How does a small helical protein hold a surface that is greasy in the middle and polar or charged around it? The target is an anti-sigma factor antagonist from the Terrabacteria group. Its site offers nonpolar I23, A26, A27, I57, I59, L63, I94 and M97, interspersed with polar S56, S64, T91, S92 and N96, and with charged D30, R60 and K67. A binder has to cover the nonpolar patches without leaving the polar groups unsatisfied. Every structure and every binding outcome discussed here is computed; none is a laboratory measurement.

Target sequence: MQFESKEIGEDLIEVSLTGRLDIQGAAEIDMPFTSVAATKRAGVLVDMSGVDFIASIGIRTLLSAAKALAGRGGKMVLHKPTDLVRSVLVTSGIDNMVPIIDDREAAVAALADSMS

The starting binder has 88 residues and meets the site with helix 2, helix 3 and the loop before helix 2. Each variant below is compared with the parent, meaning the best design so far.

Starting binder sequence: MPKARGYSPGSPAARRLTDLYVRMLGADAEEAYRLHQEVYDLQEEMGLSPEVVRAFEQAHNKGLVIAFMESEEAGARFVREEFAEIFQ

Folding the sequences together gives this model.
Amino acid sequence: MQFESKEIGEDLIEVSLTGRLDIQGAAEIDMPFTSVAATKRAGVLVDMSGVDFIASIGIRTLLSAAKALAGRGGKMVLHKPTDLVRSVLVTSGIDNMVPIIDDREAAVAALADSMS
Amino acid sequence: MPKARGYSPGSPAARRLTDLYVRMLGADAEEAYRLHQEVYDLQEEMGLSPEVVRAFEQAHNKGLVIAFMESEEAGARFVREEFAEIFQ
């Protein structure tokens, strides 16, 4: 599991995930994802286009990060999951808490608006 | 709806599987990691089909979202009710 982050604007961070969000993958990204989600107020775009599998531990990782961000006045958006991963995410109902937005400009705008 | 053949809701294996999933709803990160491993081991030991495993995982994922959005108690109630329908 690969984790990369970069600043894409004022208090806006893009996280790019690549690989499998199974037990091992979730364990590998727990520390760096927590560092992004829990250190300051931020809007976080999570690019999931490189994620080809997600287990329930991976959904928990996303929920925990989203809740930590929300507790600091920030927000998380999921961006471009594959069809398989999207089906798992939508079936779980996580999109009631964490929006899934495929259009990058719309995703960035939603994060920027929430930070105003 | 797939069914877990050979396991009634009250059987020891059914109770253990349900209890592990319910414990996940309130677990911290380290505990959740261990519980997920225990669940995978138990489902393999029970010989559950992939379709049944997916049914339990799907119900759990919904319960997990309910726990984060509403309460662990609401999530636990959901998981127990859904799991009972999958067992026999």
């Amino acid at each position: 599991m690969q984790f990369e982050s970069k600043e894409i604007g004022e208090d806006l961070i893009e996280v790019s995930l690549t690989g499998r969000l199974d037990i091992q993958g979730a364990a590998e990204i727990d520390m760096p994802f927590t560092s992004v989600a829990a250190t300051k107020r931020a809007g976080v775009l999570v690019d999931m286009s490189g994620v080809d599998f997600i287990a329930s531990i991976g959904i928990r990782t996303l929920l925990s990060a989203a809740k930590a961000l929300a507790g600091r006045g920030g927000k998380m958006v999921l961006h471009k999951p594959t069809d398989l991963v999207r089906s798992v995410l939508v079936t779980s109902g996580i999109d009631n808490m964490v929006p899934i937005i495929d259009d990058r400009e719309a995703a960035v705008a939603a994060l920027a608006d929430s930070m105003s | 709806m797939p069914k877990a053949r050979g396991y009634s809701p009250g059987s020891p294996a059914a109770r253990r599987l349900t209890d592990l999933y319910v414990r996940m709803l309130g677990a911290d990160a380290e505990e959740a990691y261990r519980l997920h491993q225990e669940v995978y081991d138990l489902q393999e030991e029970m010989g559950l089909s992939p379709e049944v495993v997916r049914a339990f995982e799907q119900a759990h994922n919904k319960g997990l979202v309910i726990a984060f959005m509403e309460s662990e108690e609401a999530g636990a109630r959901f998981v127990r009710e859904e799991f009972a329908e999958i067992f026999q």

Answer with up, down or flat: how does the Y33R variant affect binding? Position 33 is in helix 2 of the binder.

Prediction: up. In the starting design, Y33 rests against target A27 alone. R33 keeps that contact and adds target I23 and I57. The likely reason is that arginine's long, flexible chain can lie along several nonpolar residues at once. R33 is carried forward into the parent.

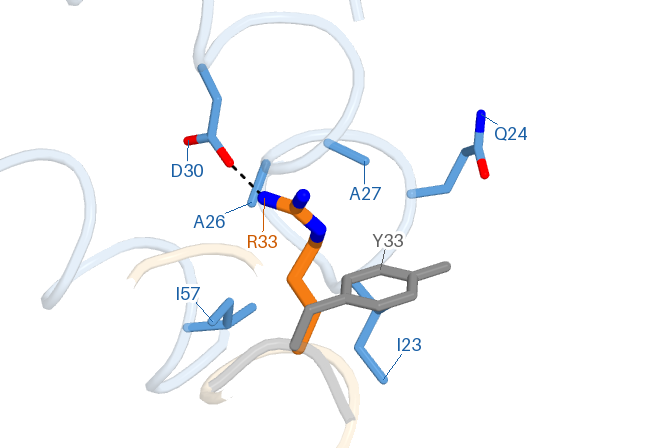
Close-up of Y33R, with the old side chain gray, the new one orange and target residues including I23, A27, D30 and I57 blue. These views use one predicted model apiece and draw its polar contacts as dashes; some don't hold up in repeat predictions, and the text doesn't count them.

Is the double substitution Q37N, H60N expected to increase the affinity of the binder for the target? Position 37 is in helix 2 and position 60 in helix 3.

Prediction: no; a decrease is expected. Q37 lies against target I23, and N37 hardly reaches it, probably because asparagine is one carbon shorter. Position 60 makes only marginal contact with target S56 before and after, so the loss at 37 is the likelier cause, though the pair is not separated. The parent keeps Q37 and H60.

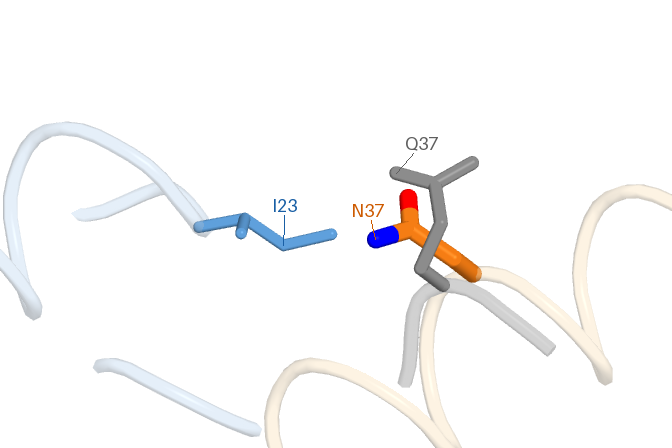
Close-up of Q37N beside target I23.

Does the pair R33V, E57S reduce how well the binder holds onto the target? E57 is in helix 3.

Prediction: yes, the hold is reduced. V33 touches target I57 but no longer I23 or A27, and Q37 also loses its contact with I23. S57 does form a hydrogen bond to target S56, where E57 has only a marginal contact. That gain evidently does not compensate, and valine's short side chain is a plausible reason. This pair alone cannot divide the blame, and both substitutions are dropped.

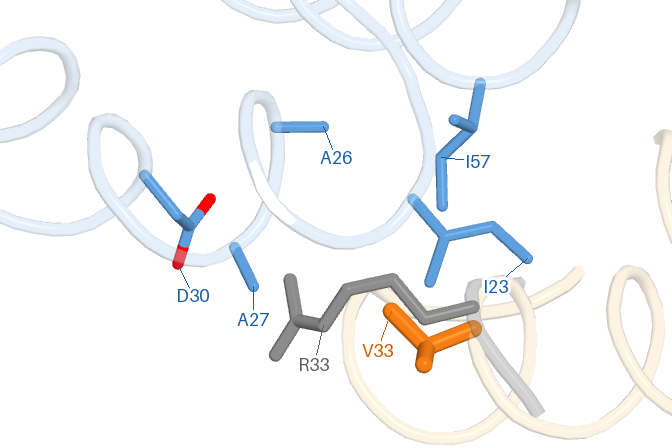
Close-up of R33V, with target residues including I23, A27, D30 and I57.

Gain, loss or no change from Q58H, V65Q, both in helix 3?

Prediction: a large loss. H58 still contacts target T91, as Q58 does. V65 touches target L63, S92, G93 and I94, whereas Q65 keeps only I94. Placing a polar side chain where a compact nonpolar one fits is the probable fault, although the two substitutions are tested together. New contacts elsewhere, from N61 to S92 and from F68 to M97, do not rescue the variant. The parent is unchanged.

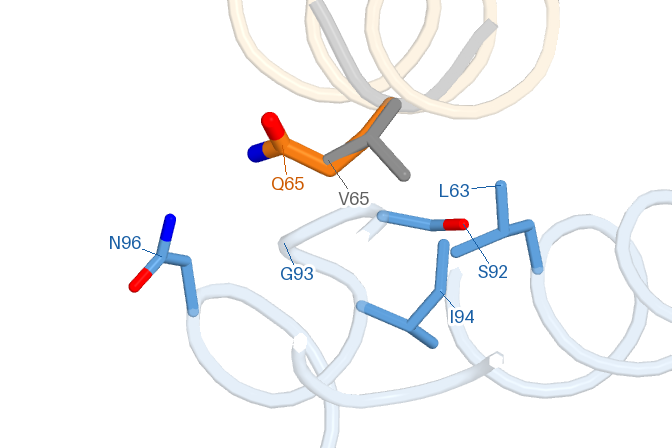
Close-up of V65Q, with target residues L63, S92, G93, I94 and N96.

In what direction, if any, would M24I, K62R move binding to the target? Position 24 is at helix 1 and position 62 in helix 3.

Prediction: upward. The contacts do not explain why. The backbone of M24 hydrogen-bonds to target R60, and I24 shows no steady target contact. K62 touches target T91 and S92, while R62 touches only S92. The improvement belongs to the pair for now, and both substitutions join R33 in the parent.

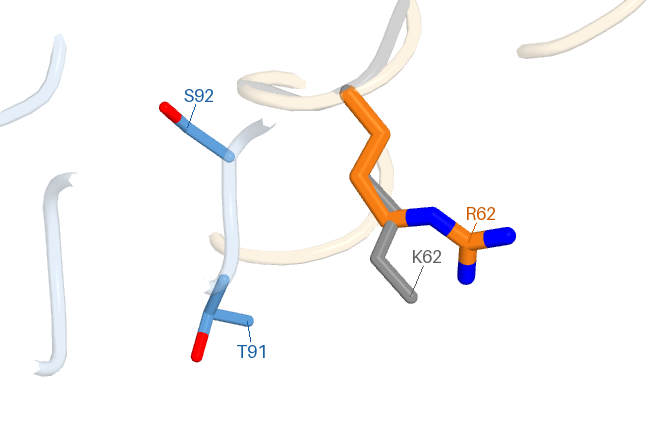
Close-up of K62R, with target residues T91 and S92.

Can you tell me whether A27Y, A29I improves or worsens binding to the target? Binder A27 is in the loop before helix 2, and A29 is in that helix.

Prediction: it worsens it, by a wide margin. Y27 keeps the backbone hydrogen bond to target R60, and I29 gains contacts with target I57 and R60. Yet E57 loses its hydrogen bonds to target S56. Two much larger side chains may be forcing the binder to shift, but which one matters more is not resolved here. Both alanines stay in the parent.

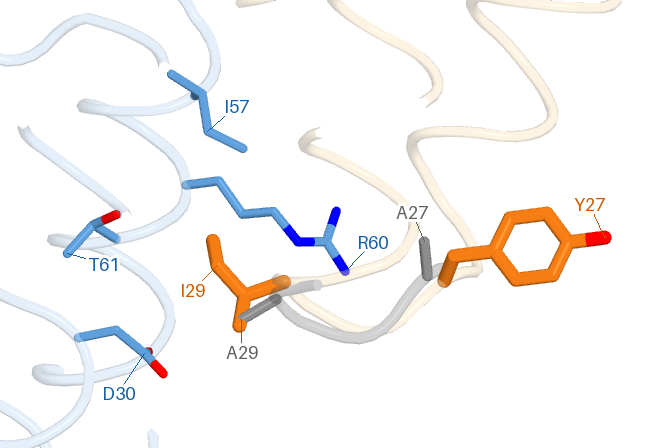
Close-up of A29I and A27Y, with target residues D30, I57, R60 and T61.

Answer with up, down or flat: how does the R62K variant affect binding?

Prediction: flat. K62 regains target T91 while keeping S92, to no evident benefit. Both side chains are long and positively charged, which probably makes them interchangeable here. The result also clarifies the earlier pair: with lysine back at 62, the variant differs from the previous parent only by M24I, so M24I appears to account for most of that improvement. The parent keeps R62.

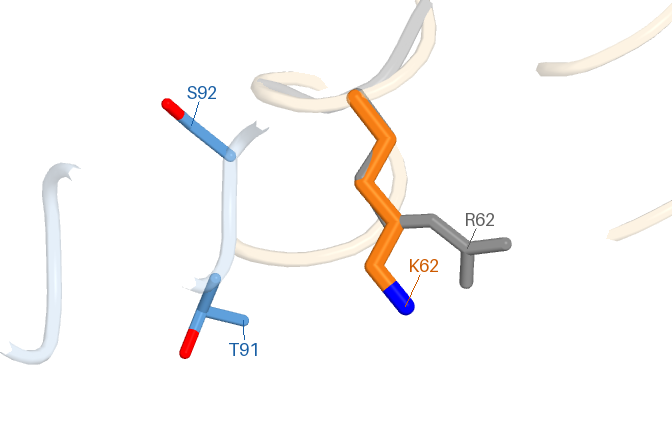
Close-up of R62K, with target residues T91 and S92.

Is R33K, R62S expected to increase the affinity of the binder for the target?

Prediction: no; a large decrease is expected. The model does not settle on a trustworthy binding arrangement, so there are no new contacts to interpret. Lysine keeps the charge at 33, while serine removes both charge and length at 62. The second change looks the more drastic, but the pair leaves the question open. Both arginines remain in the parent.

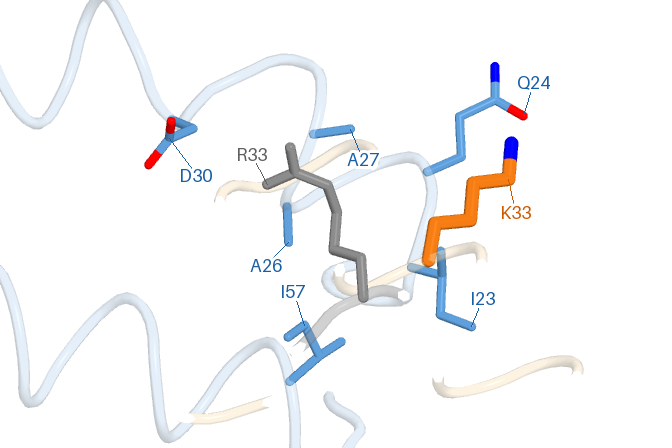
Close-up of R33K, the variant laid onto the earlier design's pose, with target residues including I23, A27, D30 and I57.

May one ask whether D28G, in the loop before helix 2, reduces how well the binder holds onto the target?

Prediction: no, the hold is essentially unaffected. D28 makes only slight contact with target R60, and so does G28. With so little at stake, removing the side chain probably costs little. E57 loses its hydrogen bond to the backbone of target S56, a loss the design seems to tolerate. The parent keeps D28.

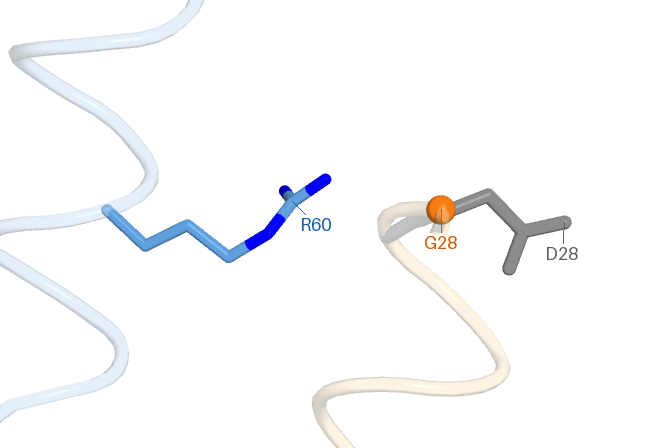
Close-up of D28G beside target R60.

Gain, loss or no change from R33V on its own?

Prediction: loss. V33 again touches only target I57, giving up I23 and A27, and H36 loses its contact with target S56. This variant isolates what the earlier pair with E57S could not: valine at 33 is unfavorable by itself, most likely because it is too short to span the patch. R33 stays.

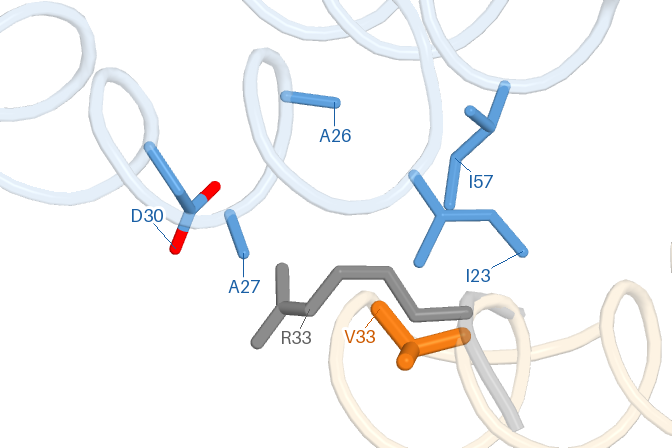
Close-up of R33V in the current parent, with target residues including I23, A27, D30 and I57.

In what direction, if any, would R33P, H36R move binding to the target? Both positions are in helix 2.

Prediction: sharply downward. P33 and R36 each keep only target I57, so contacts with I23, A27 and S56 disappear. Binder A32 also leaves target R60. Proline fits poorly inside a helix, which is a probable contributor, but the effect of H36R cannot be separated from it. A regained backbone hydrogen bond from I24 to target R60 does not offset the damage. The parent is unchanged.

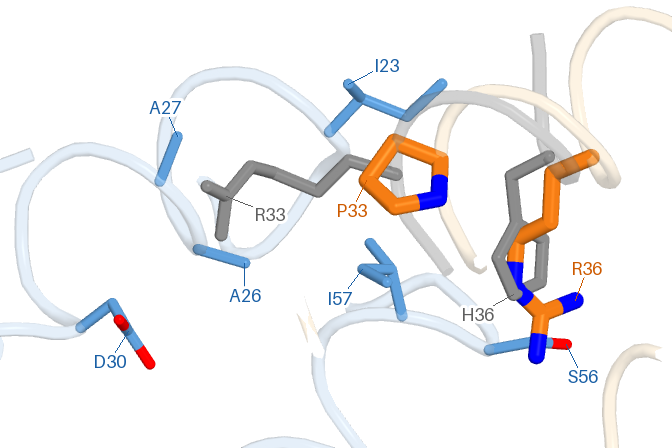
Close-up of H36R and R33P, with target residues including I23, A27, S56 and I57.

Can you tell me whether A32I, R62S improves or worsens binding to the target? A32 is in helix 2.

Prediction: it worsens it greatly. Once more, the model gives no dependable placement of the binder. A32 sits against target R60 in the parent, and the bulkier isoleucine may not fit there. R62S is also present, as it was in the failed pairing with R33K, so either substitution could be responsible. A32 and R62 are retained.

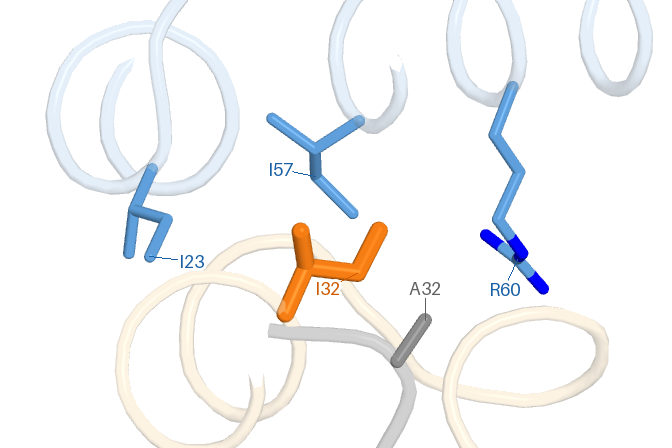
Close-up of A32I, the variant laid onto the earlier design's pose, with target residues I23, I57 and R60.

Answer with up, down or flat: how does the A27S variant affect binding?

Prediction: flat. The contact at this loop position is a hydrogen bond from the binder's backbone to target R60, and S27 preserves it. Because the side chain does not make that bond, a small change to it plausibly matters little. The parent keeps A27.

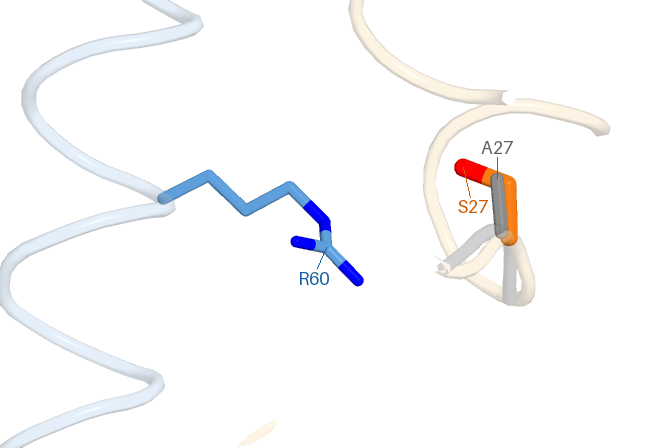
Close-up of A27S beside target R60.

Is Y40W, F68Y expected to increase the affinity of the binder for the target? Position 40 is in helix 2 and position 68 in helix 3.

Prediction: no; a decrease is expected. Y40 touches target I23, but W40 has no steady contact. Y68 keeps target L63, S64 and K67 while losing R60, and E57 loses its hydrogen bond to the S56 side chain. Tryptophan's extra bulk may be hard to place, though F68Y could contribute. A new salt bridge between R33 and target D30 does not make up the difference. Y40 and F68 stay.

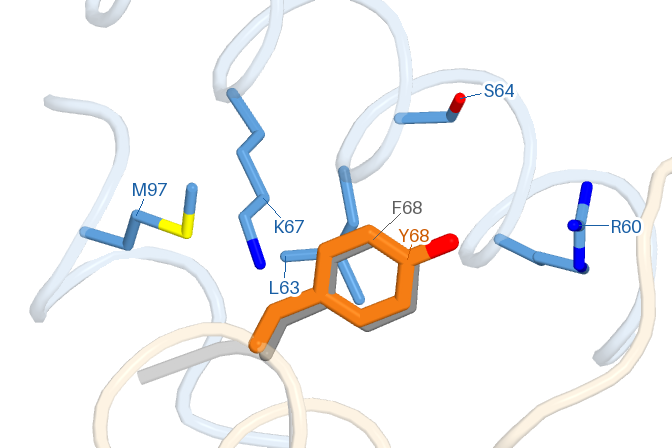
Close-up of F68Y, with target residues R60, L63, S64, K67 and M97.

Does N61Q, in helix 3, reduce how well the binder holds onto the target?

Prediction: no, the hold is about the same. Q61 retains the hydrogen bond to target S56 and the contacts with S56, I59 and S92. The two side chains share the same amide group, which probably explains the tolerance. Small losses elsewhere, at E57 and L64, have no clear effect. The parent keeps N61.

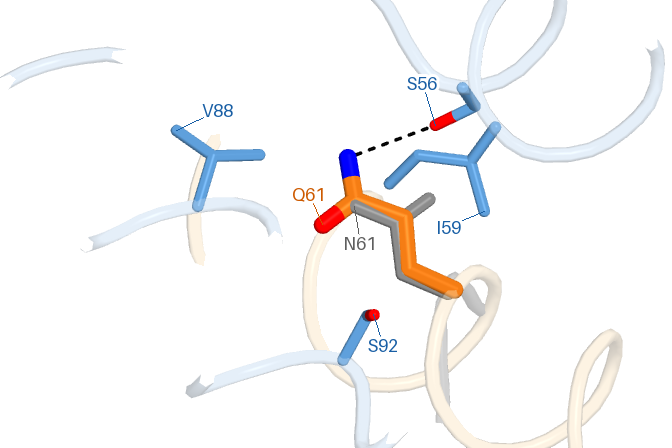
Close-up of N61Q, with target residues S56, I59, V88 and S92.

Gain, loss or no change from L64A, in helix 3?

Prediction: loss. L64 covers target R60 and L63, while A64 only grazes L63. The smaller side chain probably leaves nonpolar surface uncovered. F68 picks up target M97, but that does not restore the parent's predicted binding. L64 stays.

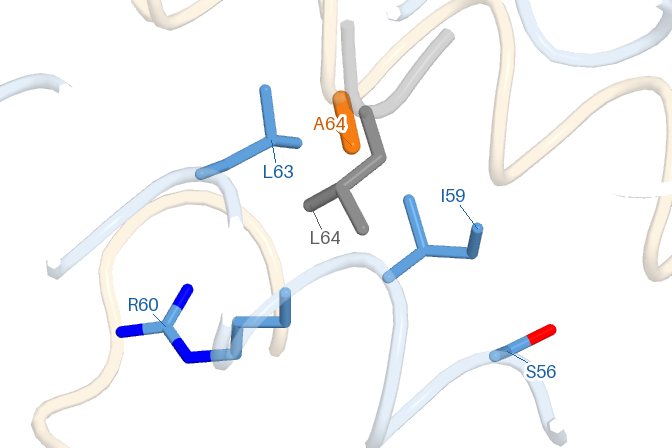
Close-up of L64A, with target residues S56, I59, R60 and L63.

In what direction, if any, would A27L move binding to the target?

Prediction: no direction; it stays put. L27 keeps the backbone hydrogen bond to target R60. I24 gains one as well, and R33 forms a salt bridge with target D30, yet neither addition brings a visible benefit. As with serine, the side chain at 27 seems to matter less than the backbone. The parent remains as it was.

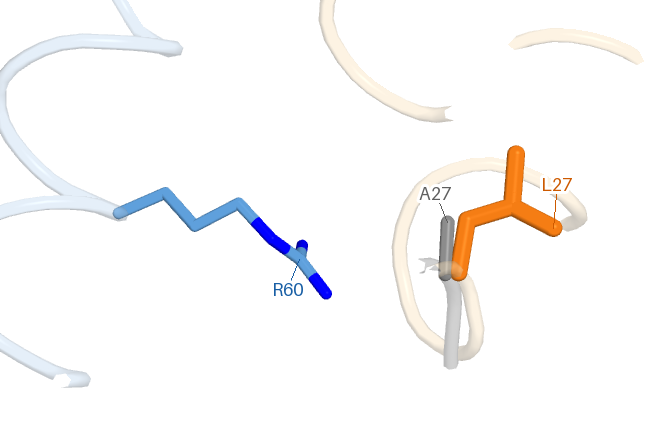
Close-up of A27L beside target R60.

The best design overall is therefore the starting binder with M24I, Y33R and K62R, and its predicted binding is far better than that of the start.

Final binder sequence: MPKARGYSPGSPAARRLTDLYVRILGADAEEARRLHQEVYDLQEEMGLSPEVVRAFEQAHNRGLVIAFMESEEAGARFVREEFAEIFQ

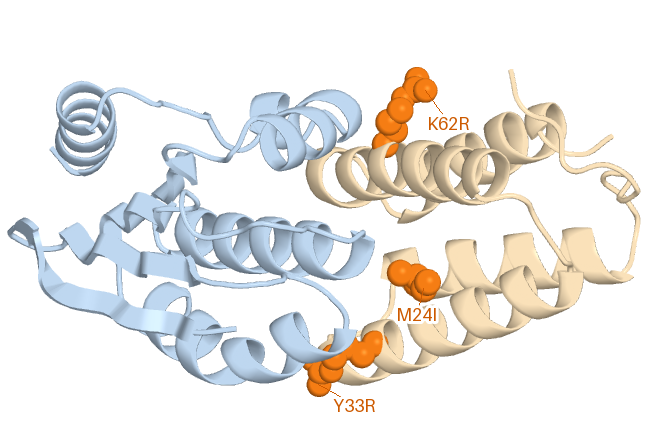
The whole final complex, with the target pale blue, the binder pale orange and the side chains that differ from the start shown as orange spheres.

What does this target want from a binder? The predictions favor a long side chain at 33 that spans target I23, A27 and I57: arginine does better than tyrosine or valine, while lysine and proline are tested only in pairs. Nearby, Q37 and Y40 add contacts with I23, and H36 adds I23, S56 and I57; the pairs that alter them all do worse. On helix 3, the predictions favor nonpolar side chains at 64 and 65, large enough to cover L63 and its neighbors, and an aromatic F68 over L63, S64 and K67. An amide at 61 suits S56 and S92, with either length accepted. At 62, arginine and lysine serve equally well, whereas serine appears only in two failed pairs. Loop position 27 accepts serine or leucine while its backbone holds R60. The benefit of I24 is predicted but unexplained by contacts. What the predictions advise against is shortening side chains that cover nonpolar surface, putting a polar group at 65, and, more tentatively, adding bulk at 29 or 32. Extra hydrogen bonds or salt bridges are no guarantee of better predicted binding when that coverage is lost.